Q: The target is a WYL domain-containing protein from Methanosarcinales archaeon ANME-2c ERB4.

Target sequence: MNARICDVIRDRKIIRFSYSGGFRKVEPFCHGISTVGNDMLRGWQIDGYSESGKPQGWKLFRVDMIPRLTITDEAFEGRRPGYTPKDSAMTTVYCHV

Starting nanobody, numbered sequentially: QVKLEESGGGSVQTGGSLRLTCAASGRTSSIGVMGWFRQAPGKEREFVSGITSNGRPAGYADSVKGRFTISRDNAKNTVDLQMNSLKPEDTAIYYCAAEVVNAGSPYPDDYDYWGQGTQVTVSS

The two are predicted to dock like this:
Amino acid sequence: MNARICDVIRDRKIIRFSYSGGFRKVEPFCHGISTVGNDMLRGWQIDGYSESGKPQGWKLFRVDMIPRLTITDEAFEGRRPGYTPKDSAMTTVYCHV
Amino acid sequence: QVKLEESGGGSVQTGGSLRLTCAASGRTSSIGVMGWFRQAPGKEREFVSGITSNGRPAGYADSVKGRFTISRDNAKNTVDLQMNSLKPEDTAIYYCAAEVVNAGSPYPDDYDYWGQGTQVTVSS
């Protein structure tokens, strides 16, 4: 469980971080542990690199691959299509929008 | 890049068994979870099972628990799905998929690479 990630989810702050393939700008929605034991972040990516070529939309990130995140002064509403706080990629959800 | 090829599909009667194999080639060291999805006519792709690079199962859909077994051979870069006690509702195209993030996600959108699919038909 990453307390800083839960803080930005609670406060609805947009975050920026370096991740595999490049920079990401993300609305963080859900933080929990995956079925295989990795701490995960589910977020709506608004800008940045995408492996699939779809830079906007739902993304799943391994928290251990986020070395340092920047908390922006931008807030987000906390509503995006298809969002559910009971994320089935996670066996336990620590915090969510 | 990674290429996935499925084999082993076919037709069987209710109660029968099939074994699907997915062969991975290319830049396979980047793969975390490999797994199987299926799509019946008129339905969306649904998660069946996944397995980590360590060979530990990452999950099974409730509808297949106890009947299907996933296994992985890293020396051959293959993943097998042993399907026992097959039912007509198991009829679908079965797709192999690979996930870099290593989460074991049930969502198709979280998977980076896909095979072309293999048909499984279970008759009553």

A: All structures and binding outcomes here are predictions, with no measurements behind them.

Q: What happens with Ala103 to Leu, Ser105 to Gly and Tyr107 to Phe in the binder's CDR3?

A: Predicted binding is much weaker, and the variant cannot be placed reliably. Originally, Ala103 rests against target Met40 and makes backbone hydrogen bonds to target Ser34 and Thr35, while Tyr107 hydrogen-bonds to target Ser88. Leucine may crowd that site, and phenylalanine lacks tyrosine's hydroxyl.

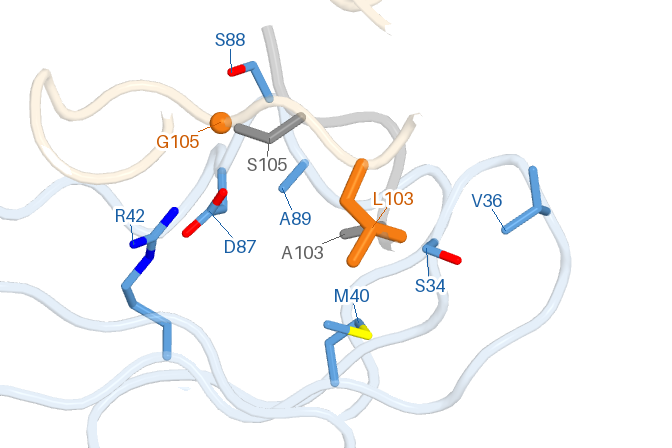
Ala103 to Leu and Ser105 to Gly near target Ser34, Met40 and Ala89, with old side chains gray, new ones orange and target residues blue. The close-ups each come from a single predicted structure, whose polar contacts are dashed; the text counts only contacts that most of the models share.

Q: And Val101 to Arg, also in CDR3?

A: It is inferior by the score to the incumbent, still the starting design. Valine nestles against target Met40, Leu60, Phe61 and Arg62. A long, charged replacement may be awkward there, but the pose is too uncertain to tell.

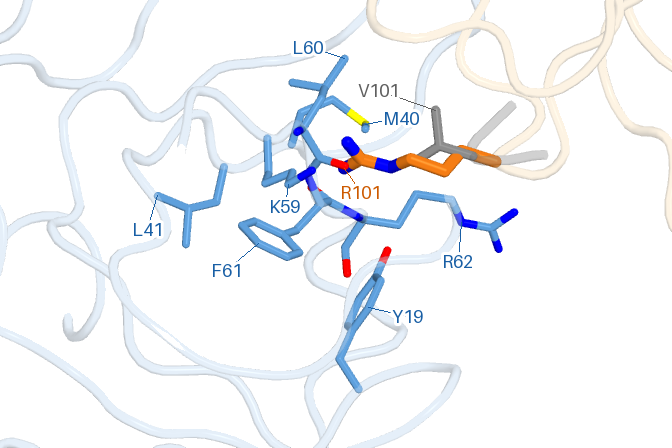
Val101 to Arg, overlaid on the incumbent's pose, near target Met40, Leu60 and Arg62.

Q: Ser105 to Gln with Asp110 to Arg?

A: The pair is predicted to weaken binding greatly, leaving no dependable pose. Binder Ser105 only grazes the target, but Asp110 forms a salt bridge with target Arg42. Reversing its charge plausibly turns attraction into repulsion.

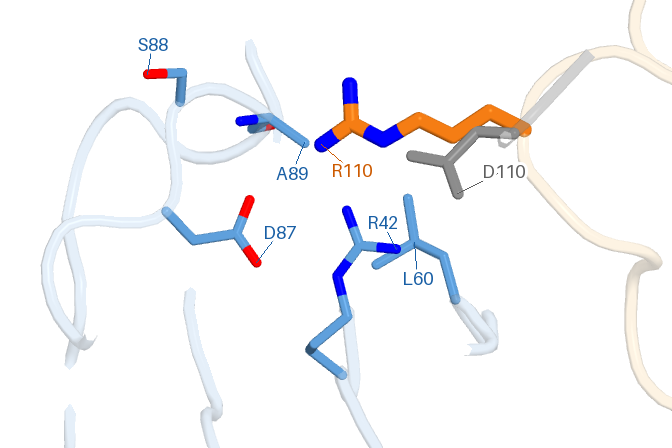
Asp110 to Arg, overlaid on the incumbent's pose, near target Arg42 and Leu60.

Q: What about Asp110 to Val alone?

A: Predicted binding is again far weaker, with the placement unresolved. Valine could in principle keep aspartate's contact with target Leu60 but cannot pair with target Arg42, which suggests that the negative charge matters.

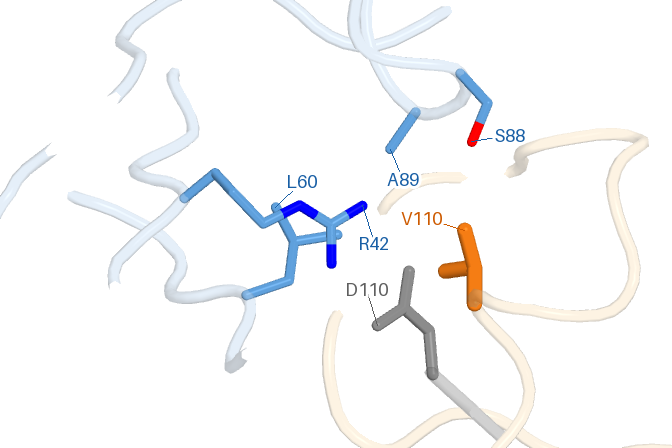
Asp110 to Val beside target Arg42 and Leu60.

Q: Val101 to Glu, Pro106 to Ile and Asp112 to Arg?

A: This variant is far inferior by the score and has no trustworthy pose. Glutamate brings charge to a largely nonpolar patch, and isoleucine replaces a rigid proline lying against target Ser88 and Ala89. Either could hurt; binder Asp112 only brushes target Glu51.

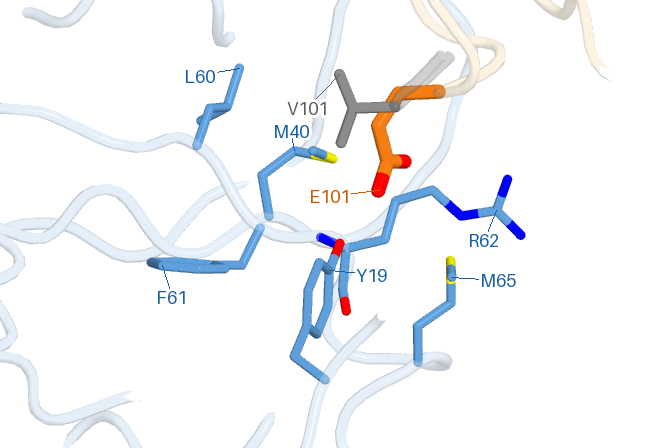
Val101 to Glu, overlaid on the incumbent's pose, near target Met40, Phe61 and Arg62.

Q: Arg56 to Gly in CDR2, with Asn102 to Asp?

A: Predicted binding is much weaker. Binder Arg56 has no lasting target contact, and Asn102 bonds to target Asn38 through its backbone, which aspartate could also do. With no reliable new pose, the contacts leave this unexplained.

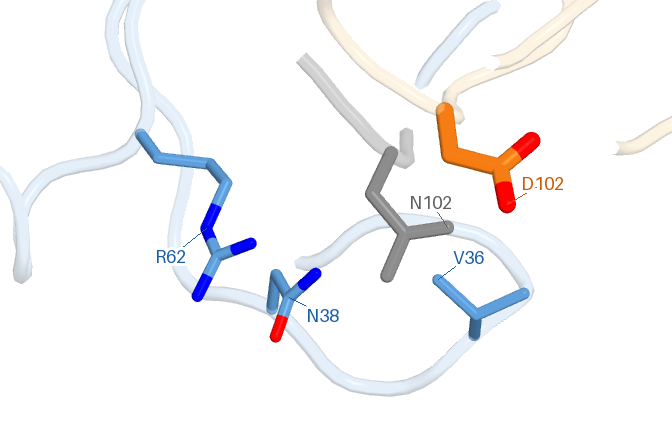
Asn102 to Asp near target Val36, Asn38 and Arg62.

Q: Thr52 to Ser in CDR2, with Val101 to Arg and Tyr107 to Arg?

A: Together they are predicted to strengthen binding, and this variant becomes the incumbent. Ser52 keeps threonine's contact with target Val36. Arg101 lies along target Met40 and Leu60 and adds a backbone hydrogen bond to target Arg62. Arg107, like the tyrosine, hydrogen-bonds to target Ser88, and it gains a salt bridge with target Asp87 despite the nearby positive charge of target Arg42. Since Arg101 alone is unfavorable, its companions seem to make the difference, perhaps through that bridge.

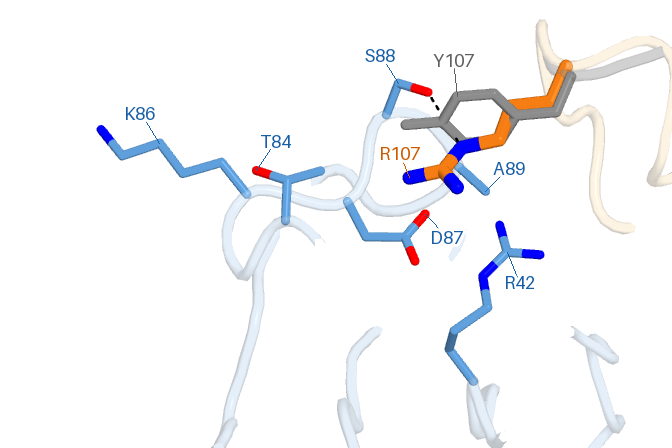
Tyr107 to Arg among target Arg42, Asp87 and Ser88.

Q: From there, Ser52 to Ile and Pro106 to Val?

A: By the score this is far inferior, and its placement is uncertain. Isoleucine adds bulk where serine meets target Val36, while valine removes the proline ring next to target Ser88, possibly loosening CDR3.

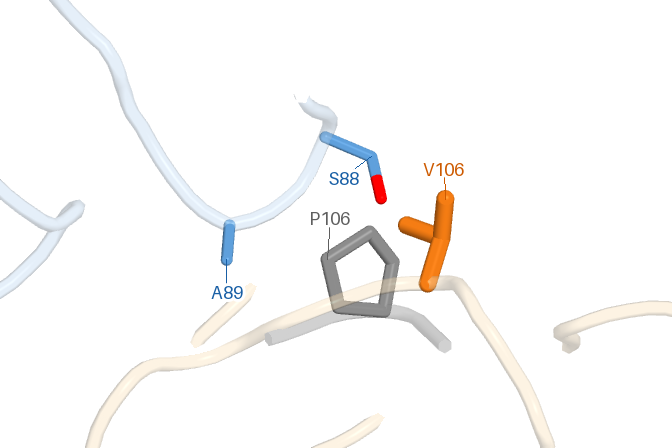
Pro106 to Val beside target Ser88 and Ala89.

Q: Val33 to Tyr in CDR1, with Asn102 to Asp?

A: Predicted binding is stronger, so both edits carry forward. Valine scarcely reaches target Val36, whereas the larger tyrosine rests against it. Asp102 preserves the backbone bond to target Asn38, and binder Arg101 now touches target Phe61. Fuller packing may help, though neither edit is isolated.

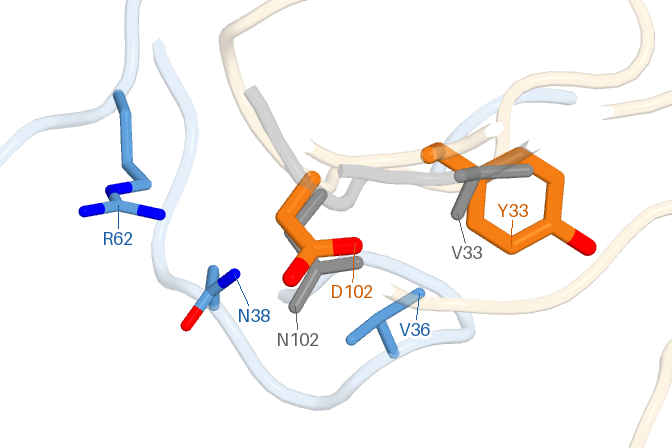
Val33 to Tyr and Asn102 to Asp near target Val36, Asn38 and Arg62.

Q: Asp112 to Pro?

A: Predicted binding is essentially unchanged, and the incumbent stays. Neither residue holds a steady target contact here, which may explain the tolerance, although binder Arg101 slips away from target Phe61.

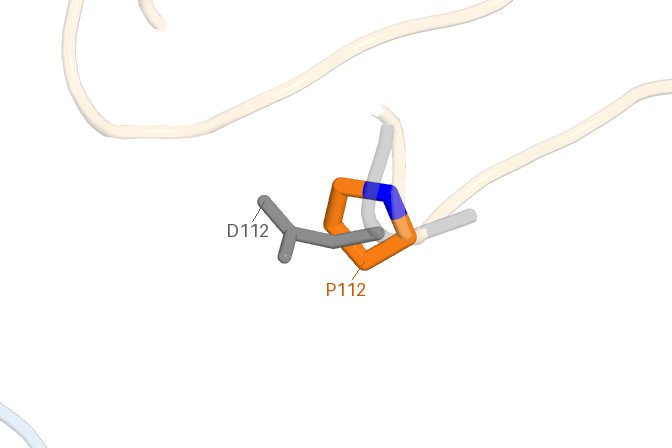
Asp112 to Pro, with no target residue close enough to draw.

Q: Gly104 to Lys and Arg107 to Leu?

A: They are predicted to weaken binding sharply, and no clear pose emerges. Binder Gly104 makes a backbone hydrogen bond to target Thr35, where a long side chain may not fit. Leucine also cannot form the salt bridge to target Asp87.

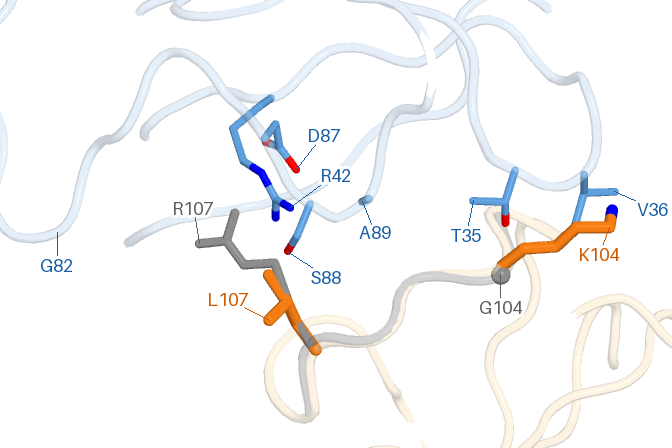
Gly104 to Lys and Arg107 to Leu, overlaid on the incumbent's pose, near target Thr35 and Asp87.

Q: Arg56 to Tyr, Arg101 to Lys and Ser105 to Trp?

A: The result is far inferior by the score, without a dependable pose. Lysine might not reproduce Arg101's hydrogen bond to the backbone of target Leu60, and tryptophan may be too large where Ser105 meets target Ala89. Binder Arg56 has no steady contact to lose.

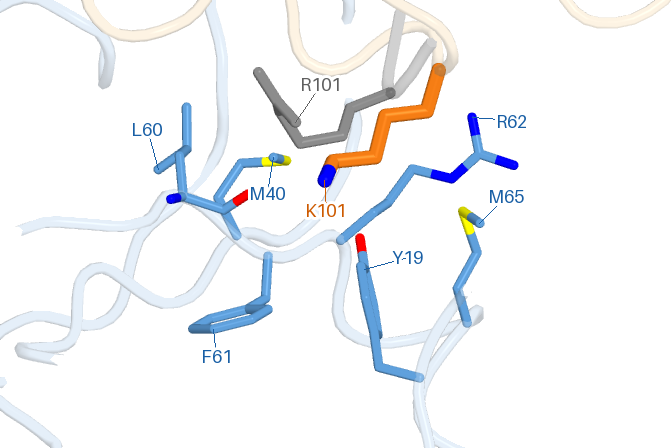
Arg101 to Lys, overlaid on the incumbent's pose, near target Leu60, Phe61 and Arg62.

Q: Arg101 to Ser by itself?

A: Predicted binding is stronger, making this the incumbent. Serine gives up arginine's broad packing but retains a hydrogen bond to the backbone of target Leu60 and adds one to target Tyr19. Nearby, binder Asp102 gains a salt bridge with target Arg62, Val100 reaches target Glu51, and Ala103 meets target Leu60, while binder Ser52 and Ser105 lose packing. The small polar side chain seems to let the loop settle differently.

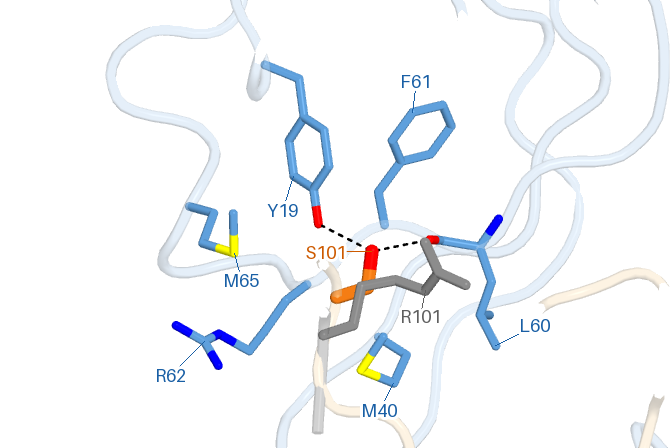
Arg101 to Ser near target Tyr19, Leu60 and Arg62.

Q: Arg107 to Gly with Asp112 to Glu?

A: Predicted binding is far weaker, and the arrangement is unresolved. Glycine cannot bridge to target Asp87. Binder Asp112 now lies against target Glu51, so a longer acid might also bring like charges closer.

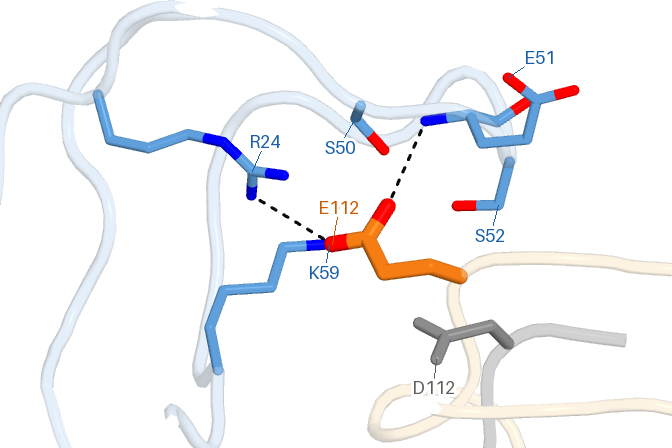
Asp112 to Glu near target Glu51, Ser52 and Lys59.

Q: Arg56 to Lys and Ser105 to Asp?

A: This pair is greatly inferior by the score and cannot be positioned reliably. In the incumbent, Arg56 rests on target Val36 and hydrogen-bonds to its backbone, which lysine may not match. Aspartate would put charge beside nonpolar target Leu60 and Ala89.

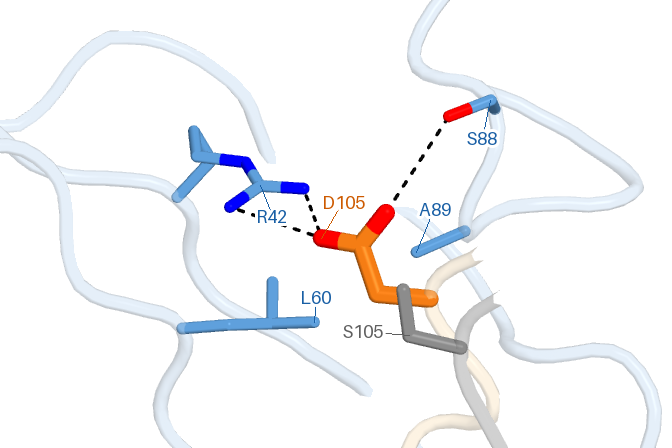
Ser105 to Asp near target Arg42, Leu60 and Ala89.

Q: Ser101 to Gly, Asp110 to Leu and Tyr113 to Thr?

A: These edits are predicted to weaken binding substantially, with no credible pose. They remove side chains that bond to target Tyr19, Arg42 and Glu51, respectively, so the losses may compound.

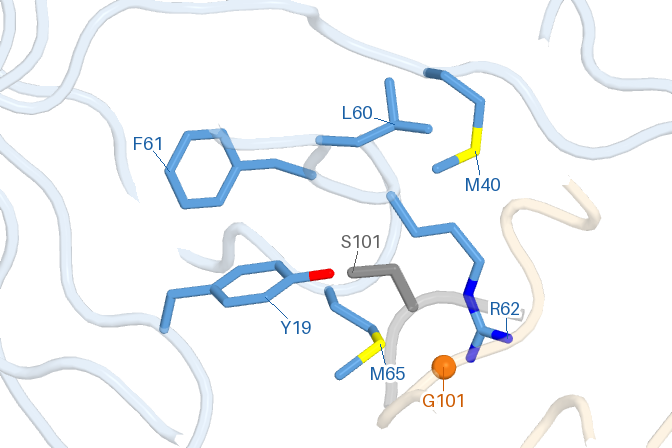
Ser101 to Gly, overlaid on the incumbent's pose, near target Tyr19 and Leu60.

Q: Ser101 to Gly, Ala103 to Ile and Ser105 to Ala?

A: Predicted binding is much weaker. Gly101 trades serine's hydrogen bonds for a backbone bond to target Arg62. Ile103 keeps alanine's packing but loses the bond to target Thr35, while Ala105, like serine, hardly makes contact. The salt bridges to target Arg62 and Asp87 vanish, as does binder Arg56's hydrogen bond, suggesting a wider shift in the fit.

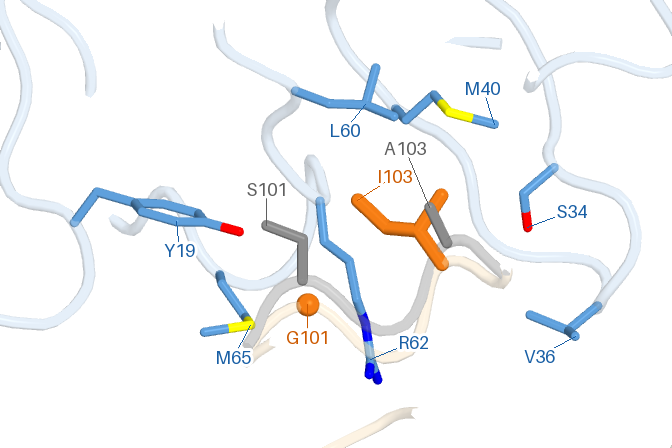
Ala103 to Ile and Ser101 to Gly near target Tyr19, Ser34, Met40 and Leu60.

Q: Asp112 to Tyr?

A: It is far inferior by the score. Aspartate simply rests against target Glu51, while tyrosine lies against target Glu51 and Ser52 and hydrogen-bonds to their backbones. However, binder Val100 loses target Glu51, and Asp102 loses its salt bridge with target Arg62. The local gains apparently come at a greater cost elsewhere.

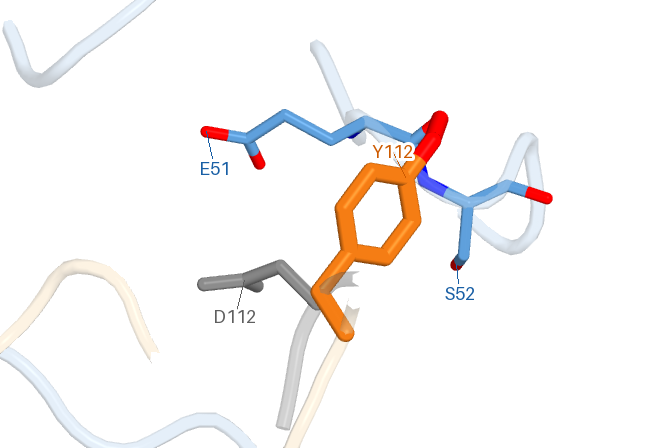
Asp112 to Tyr beside target Glu51 and Ser52.

Q: Which design is best overall?

A: The incumbent carrying Val33 to Tyr, Thr52 to Ser, Val101 to Ser, Asn102 to Asp and Tyr107 to Arg. Its predicted binding is far stronger than the starting design's, and its interface is modelled with confidence.

Final sequence: QVKLEESGGGSVQTGGSLRLTCAASGRTSSIGYMGWFRQAPGKEREFVSGISSNGRPAGYADSVKGRFTISRDNAKNTVDLQMNSLKPEDTAIYYCAAEVSDAGSPRPDDYDYWGQGTQVTVSS

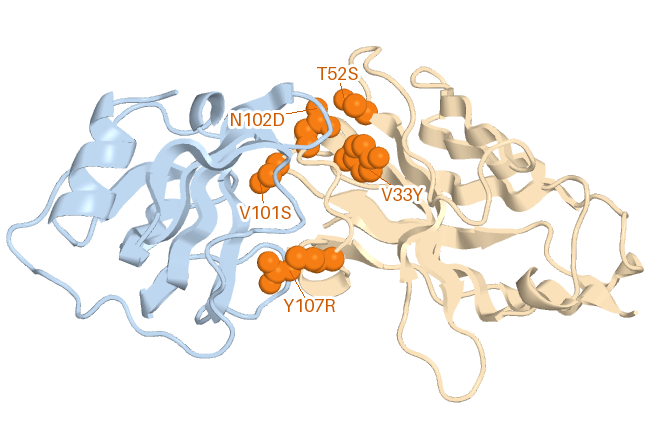
The final complex, with the target pale blue, the binder pale orange and side chains differing from the start as orange spheres.

Q: What does this target want from a binder?

A: The predictions favor a CDR3 with a compact center and complementary charges. Binder Ser101 offers a small hydrogen-bonding side chain to target Tyr19 and Leu60. Ala103 and Gly104 bring the binder's backbone against target Ser34 and Thr35, and Pro106 rests on target Ser88 and Ala89. Acids at binder positions 102 and 110 pair with target Arg62 and Arg42, while binder Arg107 pairs with target Asp87. Around them, binder Tyr33 and Arg56 cover target Val36, and binder Val100, Asp112 and Tyr113 meet target Glu51.

The predictions disfavor removing Asp110's charge or putting tyrosine at binder position 112. Variants that enlarge binder positions 103 to 105, replace Pro106 or strip the charge from Arg107 also fare poorly, though those edits always come with others. Finally, the predictions favor judging an edit in context: arginine at 101 is unfavorable alone, belongs to an improved combination, and is then surpassed by serine.